# Side-chain replacements in a minibinder against a GspE N-terminal domain

The starting design is a helical, 73-residue minibinder. Its target is a type II secretion system protein GspE N-terminal domain-containing protein from Candidatus Dependentiae.

Target sequence: MKKEISFVQRLTTSLLANQAITQKEADSLVTMFHDRAKGKVDNFLLDEGMVEREELLKALSDVYQVPYFDVHGYFFEHDLLATFPKDILISKGIIPLQIDEDILIVVASNPEDPELLDVIGHSVSYDIQFNVGIARDIIDAIEEYYDQSAILDDIEEFDEDYDDEDDMDEDDDMDEDIFDDEY

Starting binder: SSMDVLEFLAKLFEEILERSGLDADDEELAETFEELVEEVDEELEEEAEEYREFFLRLVRFILREMKKRKEAQ

The two are predicted to dock like this:
């Protein structure tokens, strides 16, 4: 019989080893949060102030054995994000960080997702390296980027009489939906 | 032992989530916790009370997430 250690158990083991949480907290999380909190334990830990963002990132790095990257407050390159469909970035919890020679560094909420390389390969042909990031921060960064892009497009459409091009054929301000089930 | 109380609390966690409405307030959740904890022996009740604040924080968090998912549909 194959034993699989849950994400909650893997995360709390690392947080405990790094002294970010107590044994009592770790036991409580594993026992009560195990099946209901897949993908949500991060939000709980941050919202309740049980861990700092850096402590969580270090633990995620230990779990996934990749470097961590703090996306909170980082300014992502517009041209690089625009290369990828928004719905792919949101659904997979990934955000492209930078290109270093022939390597694209991608921040992923789950670097162990076996579909990531195939999905990324539909948009680019770089070699891929992953950093791990906090899932909610990745989603927030993507949504902030697209909100800013929608505002800029609207401004250009409204400012047509100000000696600009008047190609307002389409309205590009499509609403993005937040998919809570996968989030 | 601490494992006994945690197993009890895990069972209680599931029961409170099943009983509570998504809009239950703090007093309602606390009352439900106390009602269920009083049904066990005094030693286990005392141990469970040591986890009360953590337990109720977790219940509120999960109810809020369930509500957000329902409203997104």
């Amino acid at each position: 019989m194959k034993k699989e250690i849950s994400f909650v158990q893997r995360l709390t083991t690392s947080l405990l080893a790094n002294q970010a949480i107590t044994q009592k907290e770790a036991d409580s999380l594993v026992t009560m949060f195990h099946d209901r909190a897949k993908g949500k334990v991060d939000n709980f830990l941050l919202d309740e102030g049980m861990v700092e963002r850096e402590e969580l990132l270090k633990a995620l790095s230990d779990v996934y054995q990749v470097p961590y990257f703090d996306v909170h407050g980082y300014f992502f390159e517009h041209d690089l994000l625009a290369t990828f469909p928004k719905d792919i970035l949101i659904s997979k919890g990934i955000i492209p960080l930078q290109i270093d020679e022939d390597i694209l560094i991608v921040v992923a909420s789950n670097p162990e997702d076996p579909e990531l390389l195939d999905v990324i390969g539909h948009s680019v042909s770089y070699d891929i390296q992953f950093n791990v990031g906090i899932a909610r921060d990745i989603i927030d960064a993507i949504e902030e980027y697209y909100d800013q892009s929608a505002i800029l497009d609207d401004i250009e459409e409204f400012d047509e009489d100000y000696d600009d091009e008047d190609d307002m054929d389409e309205d590009d301000d499509m609403d993005e939906d937040i998919f809570d089930d996968e989030y | 032992s601490s494992m006994d109380v945690l197993e009890f609390l895990a069972k209680l966690f599931e029961e409170i989530l099943e009983r509570s409405g998504l809009d239950a307030d703090d007093e309602e959740l606390a009352e439900t916790f106390e009602e269920l904890v009083e049904e066990v022996d005094e030693e286990l009740e005392e141990e469970a009370e040591e986890y009360r604040e953590f337990f109720l924080r977790l219940v509120r968090f999960i109810l809020r997430e369930m509500k957000k998912r329902k409203e997104a549909q």

Binder helix 3 supplies most of the interface, laying F54, F55, L58 and F61 across a hydrophobic patch that includes target M32, F33, F44 and M50. Binder R57 pairs with target E48, while helix 1 reaches target D27 and R36. All structures and binding effects here are predictions from computer models, not measurements.

## A10M/E14A

Binder A10 grazes target T31 and M32, and binder E14 forms a salt bridge with target R36. Placed in the starting design, A10M/E14A shifts predicted binding very unfavorably. The mutant finds no reliable pose. Crowding at position 10 or loss of the salt bridge could be responsible.

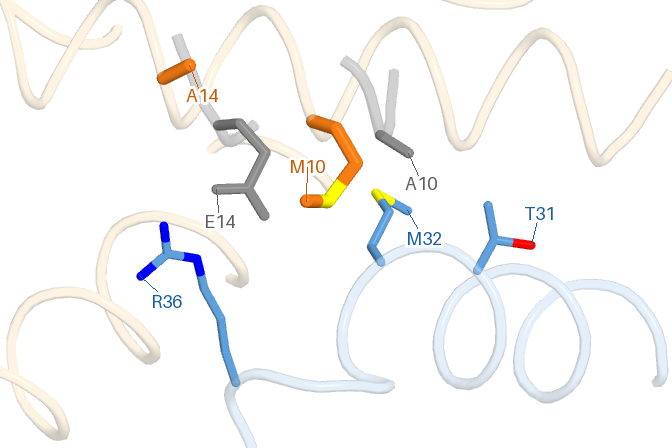
A10M/E14A overlaid on the earlier pose near target T31, M32 and R36, with old side chains gray, new ones orange and target residues blue. The close-ups each come from a single predicted structure, whose polar contacts are dashed; only those that persist from model to model count as bonds in the text.

## L58I

Binder L58 rests against target M32, F33 and F44. The predicted effect of L58I on binding is an improvement, and the mutant becomes the current lead. Isoleucine keeps the same partners, while binder R57 gains a hydrogen bond to the target E48 backbone and binder F13 leaves target R36. The different branching may let the helix settle more comfortably.

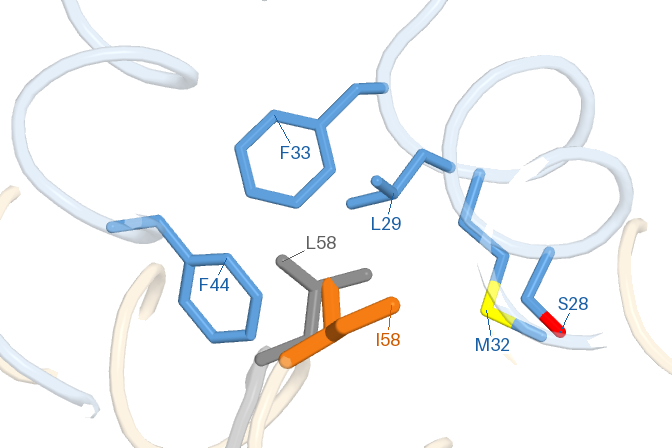
L58I with target M32, F33 and F44.

## A10L/I58Y

Binder A10 lightly brushes target T31, and binder I58 meets target M32, F33 and F44. In terms of modelled binding, A10L/I58Y is a large step backward from the current lead. Binder L10 reaches target M32, but Y58 loses target F44, and the pose shifts, breaking contacts with target K24 and D27. Either larger side chain may be too bulky.

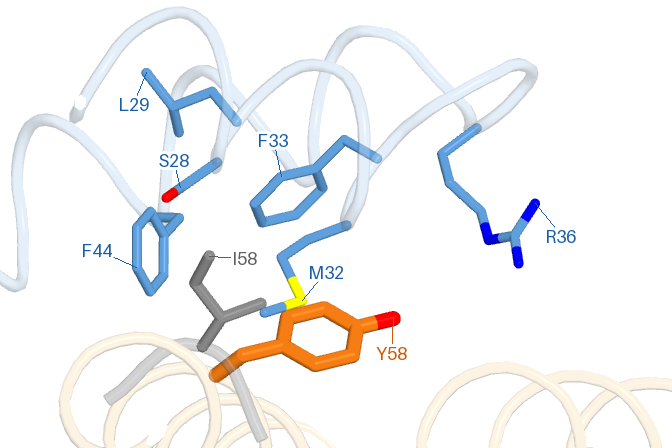
I58Y with target M32, F33 and F44.

## F54I

Binder F54 touches target E25, S28, L29, F44 and M50. F54I seems to enhance predicted affinity and is carried forward. Isoleucine retains target S28, F44 and M50, and binder I58 now also reaches target S28. A compact hydrophobic side chain probably suits this spot better than a ring, despite touching less.

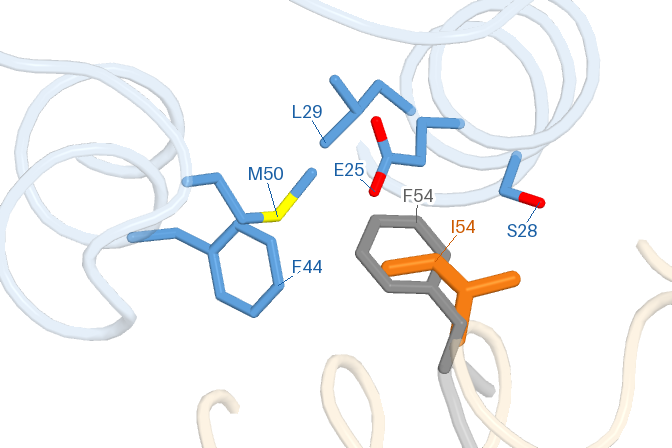
F54I with target S28, F44 and M50.

## E50I/Y51F

Binder E50 lies at the fringe of target K24, and binder Y51 leans against that lysine. With E50I/Y51F in place, the target is predicted to be engaged far worse than by the current lead. Binder I50 contacts the lysine, F51 has no stable partner, and I54 loses target F44 and M50. Removing a negative charge beside the lysine may contribute, though neither replacement is isolated.

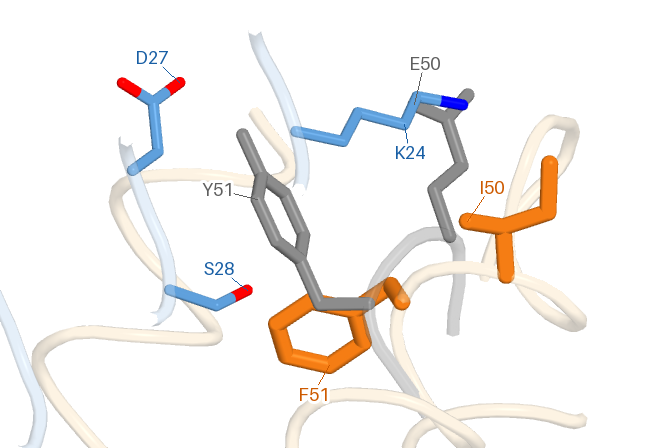
E50I/Y51F with target K24, D27 and S28.

## K70A

Binder K70, on helix 3, has no persistent target contact. It seems that K70A is inconsequential for predicted binding, and the current lead stays. Alanine makes no lasting contact either, as expected outside the interface.

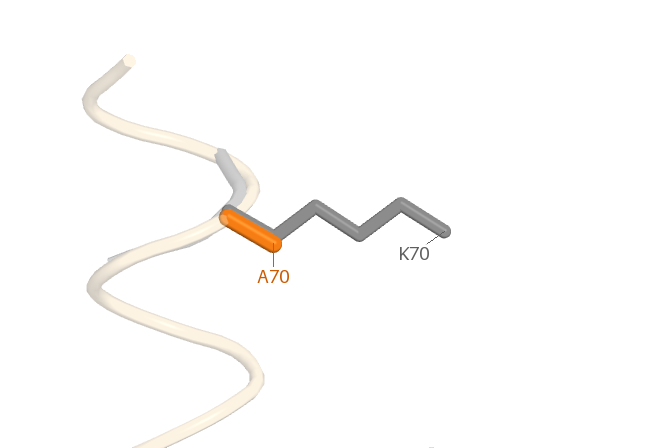
K70A with the old binder overlaid on the new pose and no target residue close enough to draw.

## L6H/F61E

Binder L6 lies against target D27, and binder F61 against target F33, K40, N43 and F44. Placed in the current lead, L6H/F61E shifts computed binding sharply for the worse. No dependable pose emerges. Putting a charge against two aromatic rings is plausibly costly, although the histidine could also matter.

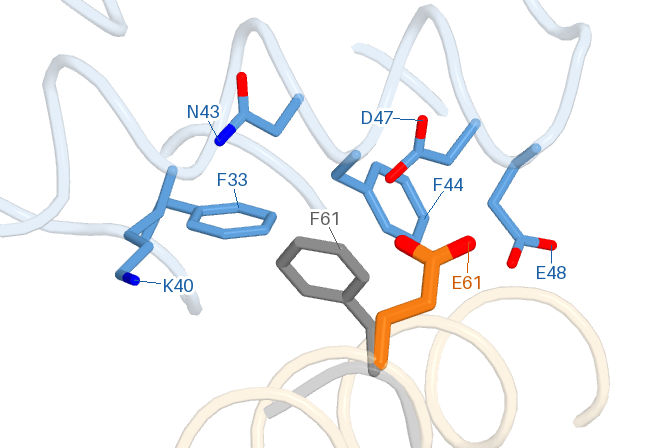
F61E overlaid on the earlier pose near target F33, K40, N43 and F44.

## Y51D/F55M

Binder Y51 contacts target K24, and binder F55 covers target M32. The predicted effect of Y51D/F55M on binding is a large reduction. The model cannot place this mutant with confidence. Aspartate could in principle pair with the lysine, but losing both aromatic surfaces may outweigh that.

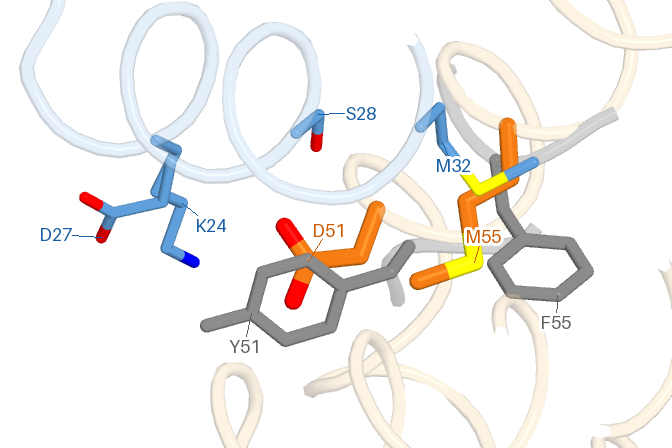
Y51D/F55M with target K24 and M32.

## I54Q/F55Q

Binder I54 sits against target S28, F44 and M50, and binder F55 against target M32. In terms of predicted binding, I54Q/F55Q falls far behind the current lead. Its pose is uncertain. Burying polar amides against a greasy patch probably costs hydrogen bonds to water without replacing them.

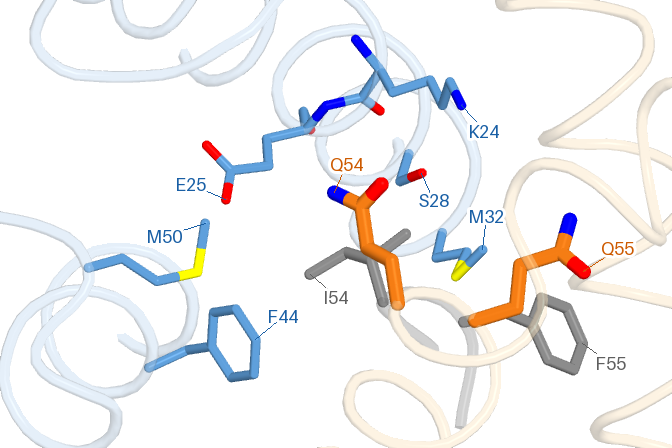
I54Q/F55Q overlaid on the earlier pose near target S28, M32, F44 and M50.

## L22Y

Binder L22 sits in a loop without a regular target partner. L22Y seems to leave predicted affinity intact and is not carried forward. Tyrosine gains no partner, probably because the loop is too distant.

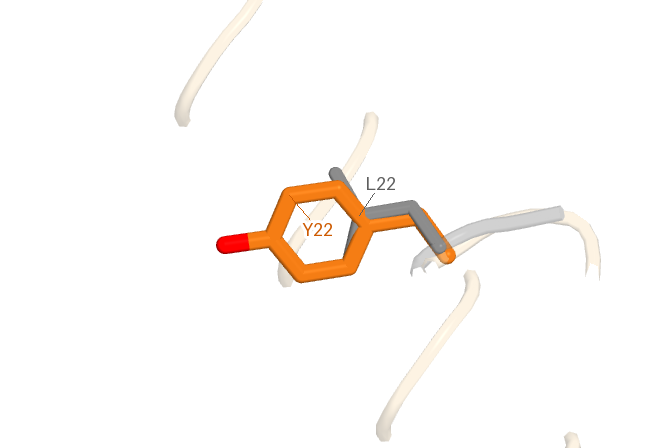
L22Y with the old binder overlaid on the new pose and no target residue within drawing range.

## F61W

Binder F61 nestles among target F33, K40, N43 and F44. With F61W in place, the target is engaged far worse than by the current lead, according to the model. Tryptophan keeps those partners and hydrogen-bonds to target D47. However, the pose shifts: binder I54 loses target F44 and M50, and binder I62 loses target F33. The new bond apparently cannot offset this disrupted packing.

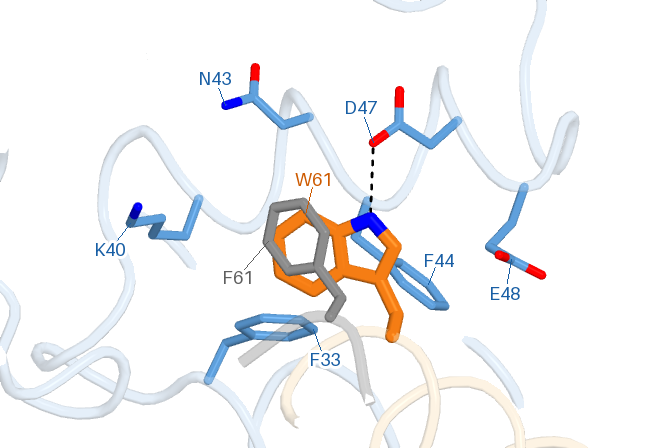
F61W near target F33, F44 and D47, with the old binder overlaid on the new pose.

## F61W/R69E

Binder F61 has the same four partners, while binder R69 holds its positive charge near target K40, also positive. It seems that F61W/R69E is favorable to predicted binding, and it becomes the current lead. Binder W61 again bonds to target D47, now without dislodging I54, and E69 only skims target K40. Since F61W alone fares poorly, R69E makes the difference here, perhaps by relieving repulsion so that the larger ring can settle.

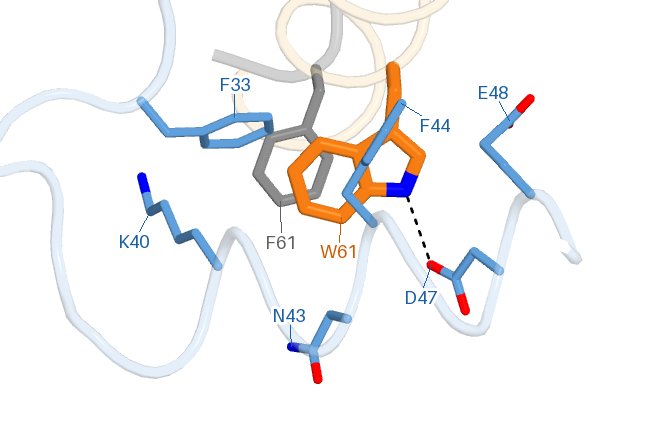
F61W with target F33, K40, F44 and D47.

## I62F

Binder I62 touches target F33. Placed in the current lead, I62F leaves predicted binding about where it was and is not adopted. Phenylalanine meets the same partner, suggesting that either hydrophobic shape serves.

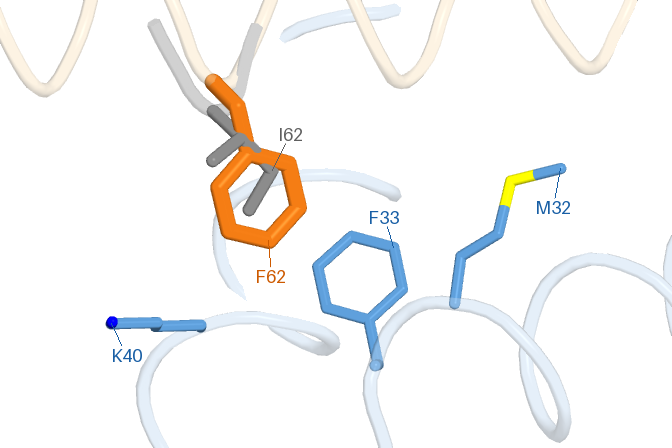
I62F with target M32, F33 and K40.

## L6A

Binder L6 rests on target D27. The computed effect of L6A on binding, judged against the current lead, is a reduction. Alanine loses that contact and only brushes target T31, so leucine's reach probably helps support helix 1.

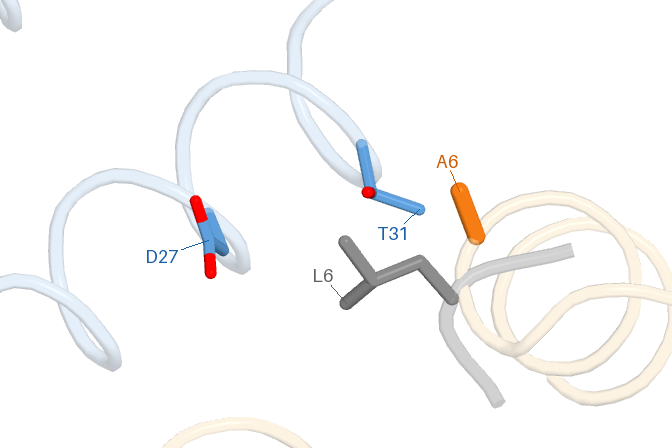
L6A with target D27 and T31.

## D4R/A10G/Y51F/I58S

On the binder, D4 has no lasting target contact, A10 grazes target T31, Y51 meets target K24, and I58 touches target S28, L29, M32, F33 and F44. In terms of predicted binding, D4R/A10G/Y51F/I58S improves on the current lead and replaces it.

Binder R4 remains without a partner, G10 makes a backbone hydrogen bond to target R36, F51 adds target S28, and S58 keeps target M32, F33 and F44. Binder R60 also gains a salt bridge with target E48. Smaller residues at 10 and 58 may allow a closer approach, but no single replacement can be credited.

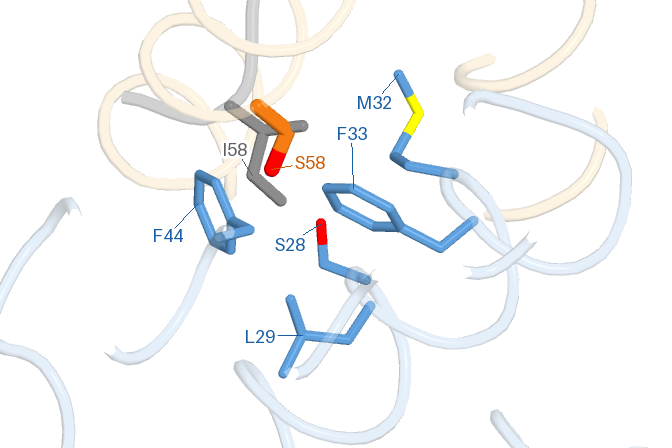
I58S with target M32, F33 and F44.

## L6Y/F51Y/I54Y/I62K

Binder L6 contacts target D27, and F51 meets target K24 and S28. Binder I54 touches target S28, F44 and M50, and I62 touches target M32, F33 and R36. L6Y/F51Y/I54Y/I62K seems to diminish predicted affinity greatly and is set aside. No trustworthy pose results. A ring at 54 may crowd the patch, and lysine at 62 would face hydrophobic residues and a like charge, but the causes cannot be separated.

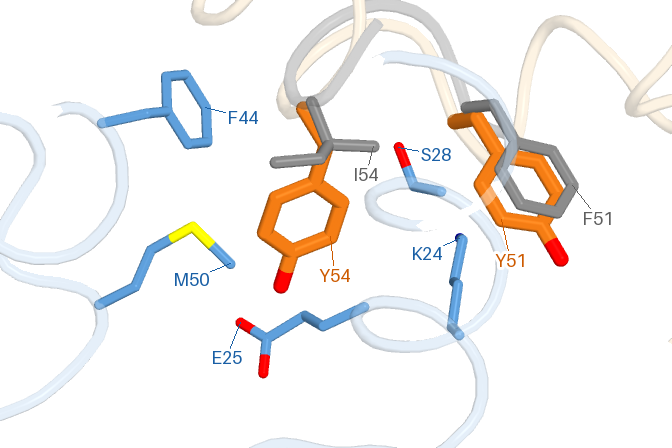
F51Y/I54Y with target K24, S28, F44 and M50.

## What this target wants from a binder

The best design overall carries D4R/A10G/Y51F/F54I/L58S/F61W/R69E relative to the start. It has a confidently modelled interface and is predicted to bind far better than the starting design.

Final binder: SSMRVLEFLGKLFEEILERSGLDADDEELAETFEELVEEVDEELEEEAEEFREIFLRSVRWILREMKKEKEAQ

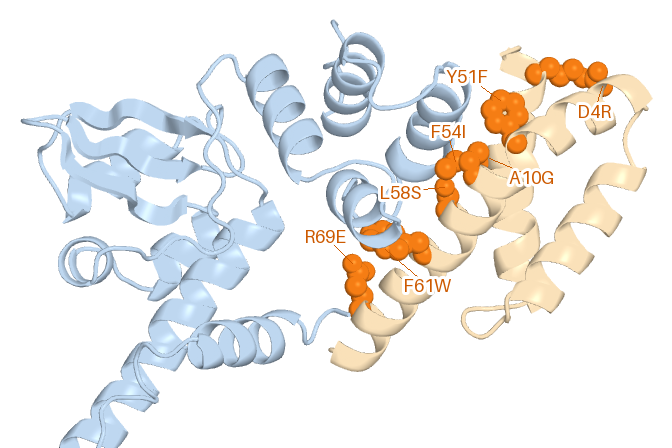
The final complex, with the target pale blue, the binder pale orange and side chains that differ from the start as orange spheres.

The predictions favor a closely fitted, mostly hydrophobic helix 3 across target M32, F33, F44 and M50. On the binder, that means isoleucine over phenylalanine at 54, a small or compact residue at 58, and isoleucine or phenylalanine at 62. The best design also has aromatic rings at 51, 55 and 61, with tryptophan at 61 favored only alongside R69E. On helix 1, the models prefer leucine to alanine at 6, and the better designs keep position 10 small.

Around this patch, the favored design matches charges: binder E14 with target R36, binder E50 with target K24, binder R57 and R60 with target E48, and binder E69 with target K38.

The predictions argue against bulk at binder 10, 54 and 58, and against glutamine or charged side chains at 54, 55, 61 and 62, although most of that evidence comes from combined replacements. The changes tried at binder 22 and 70, away from the interface, offer no predicted gain.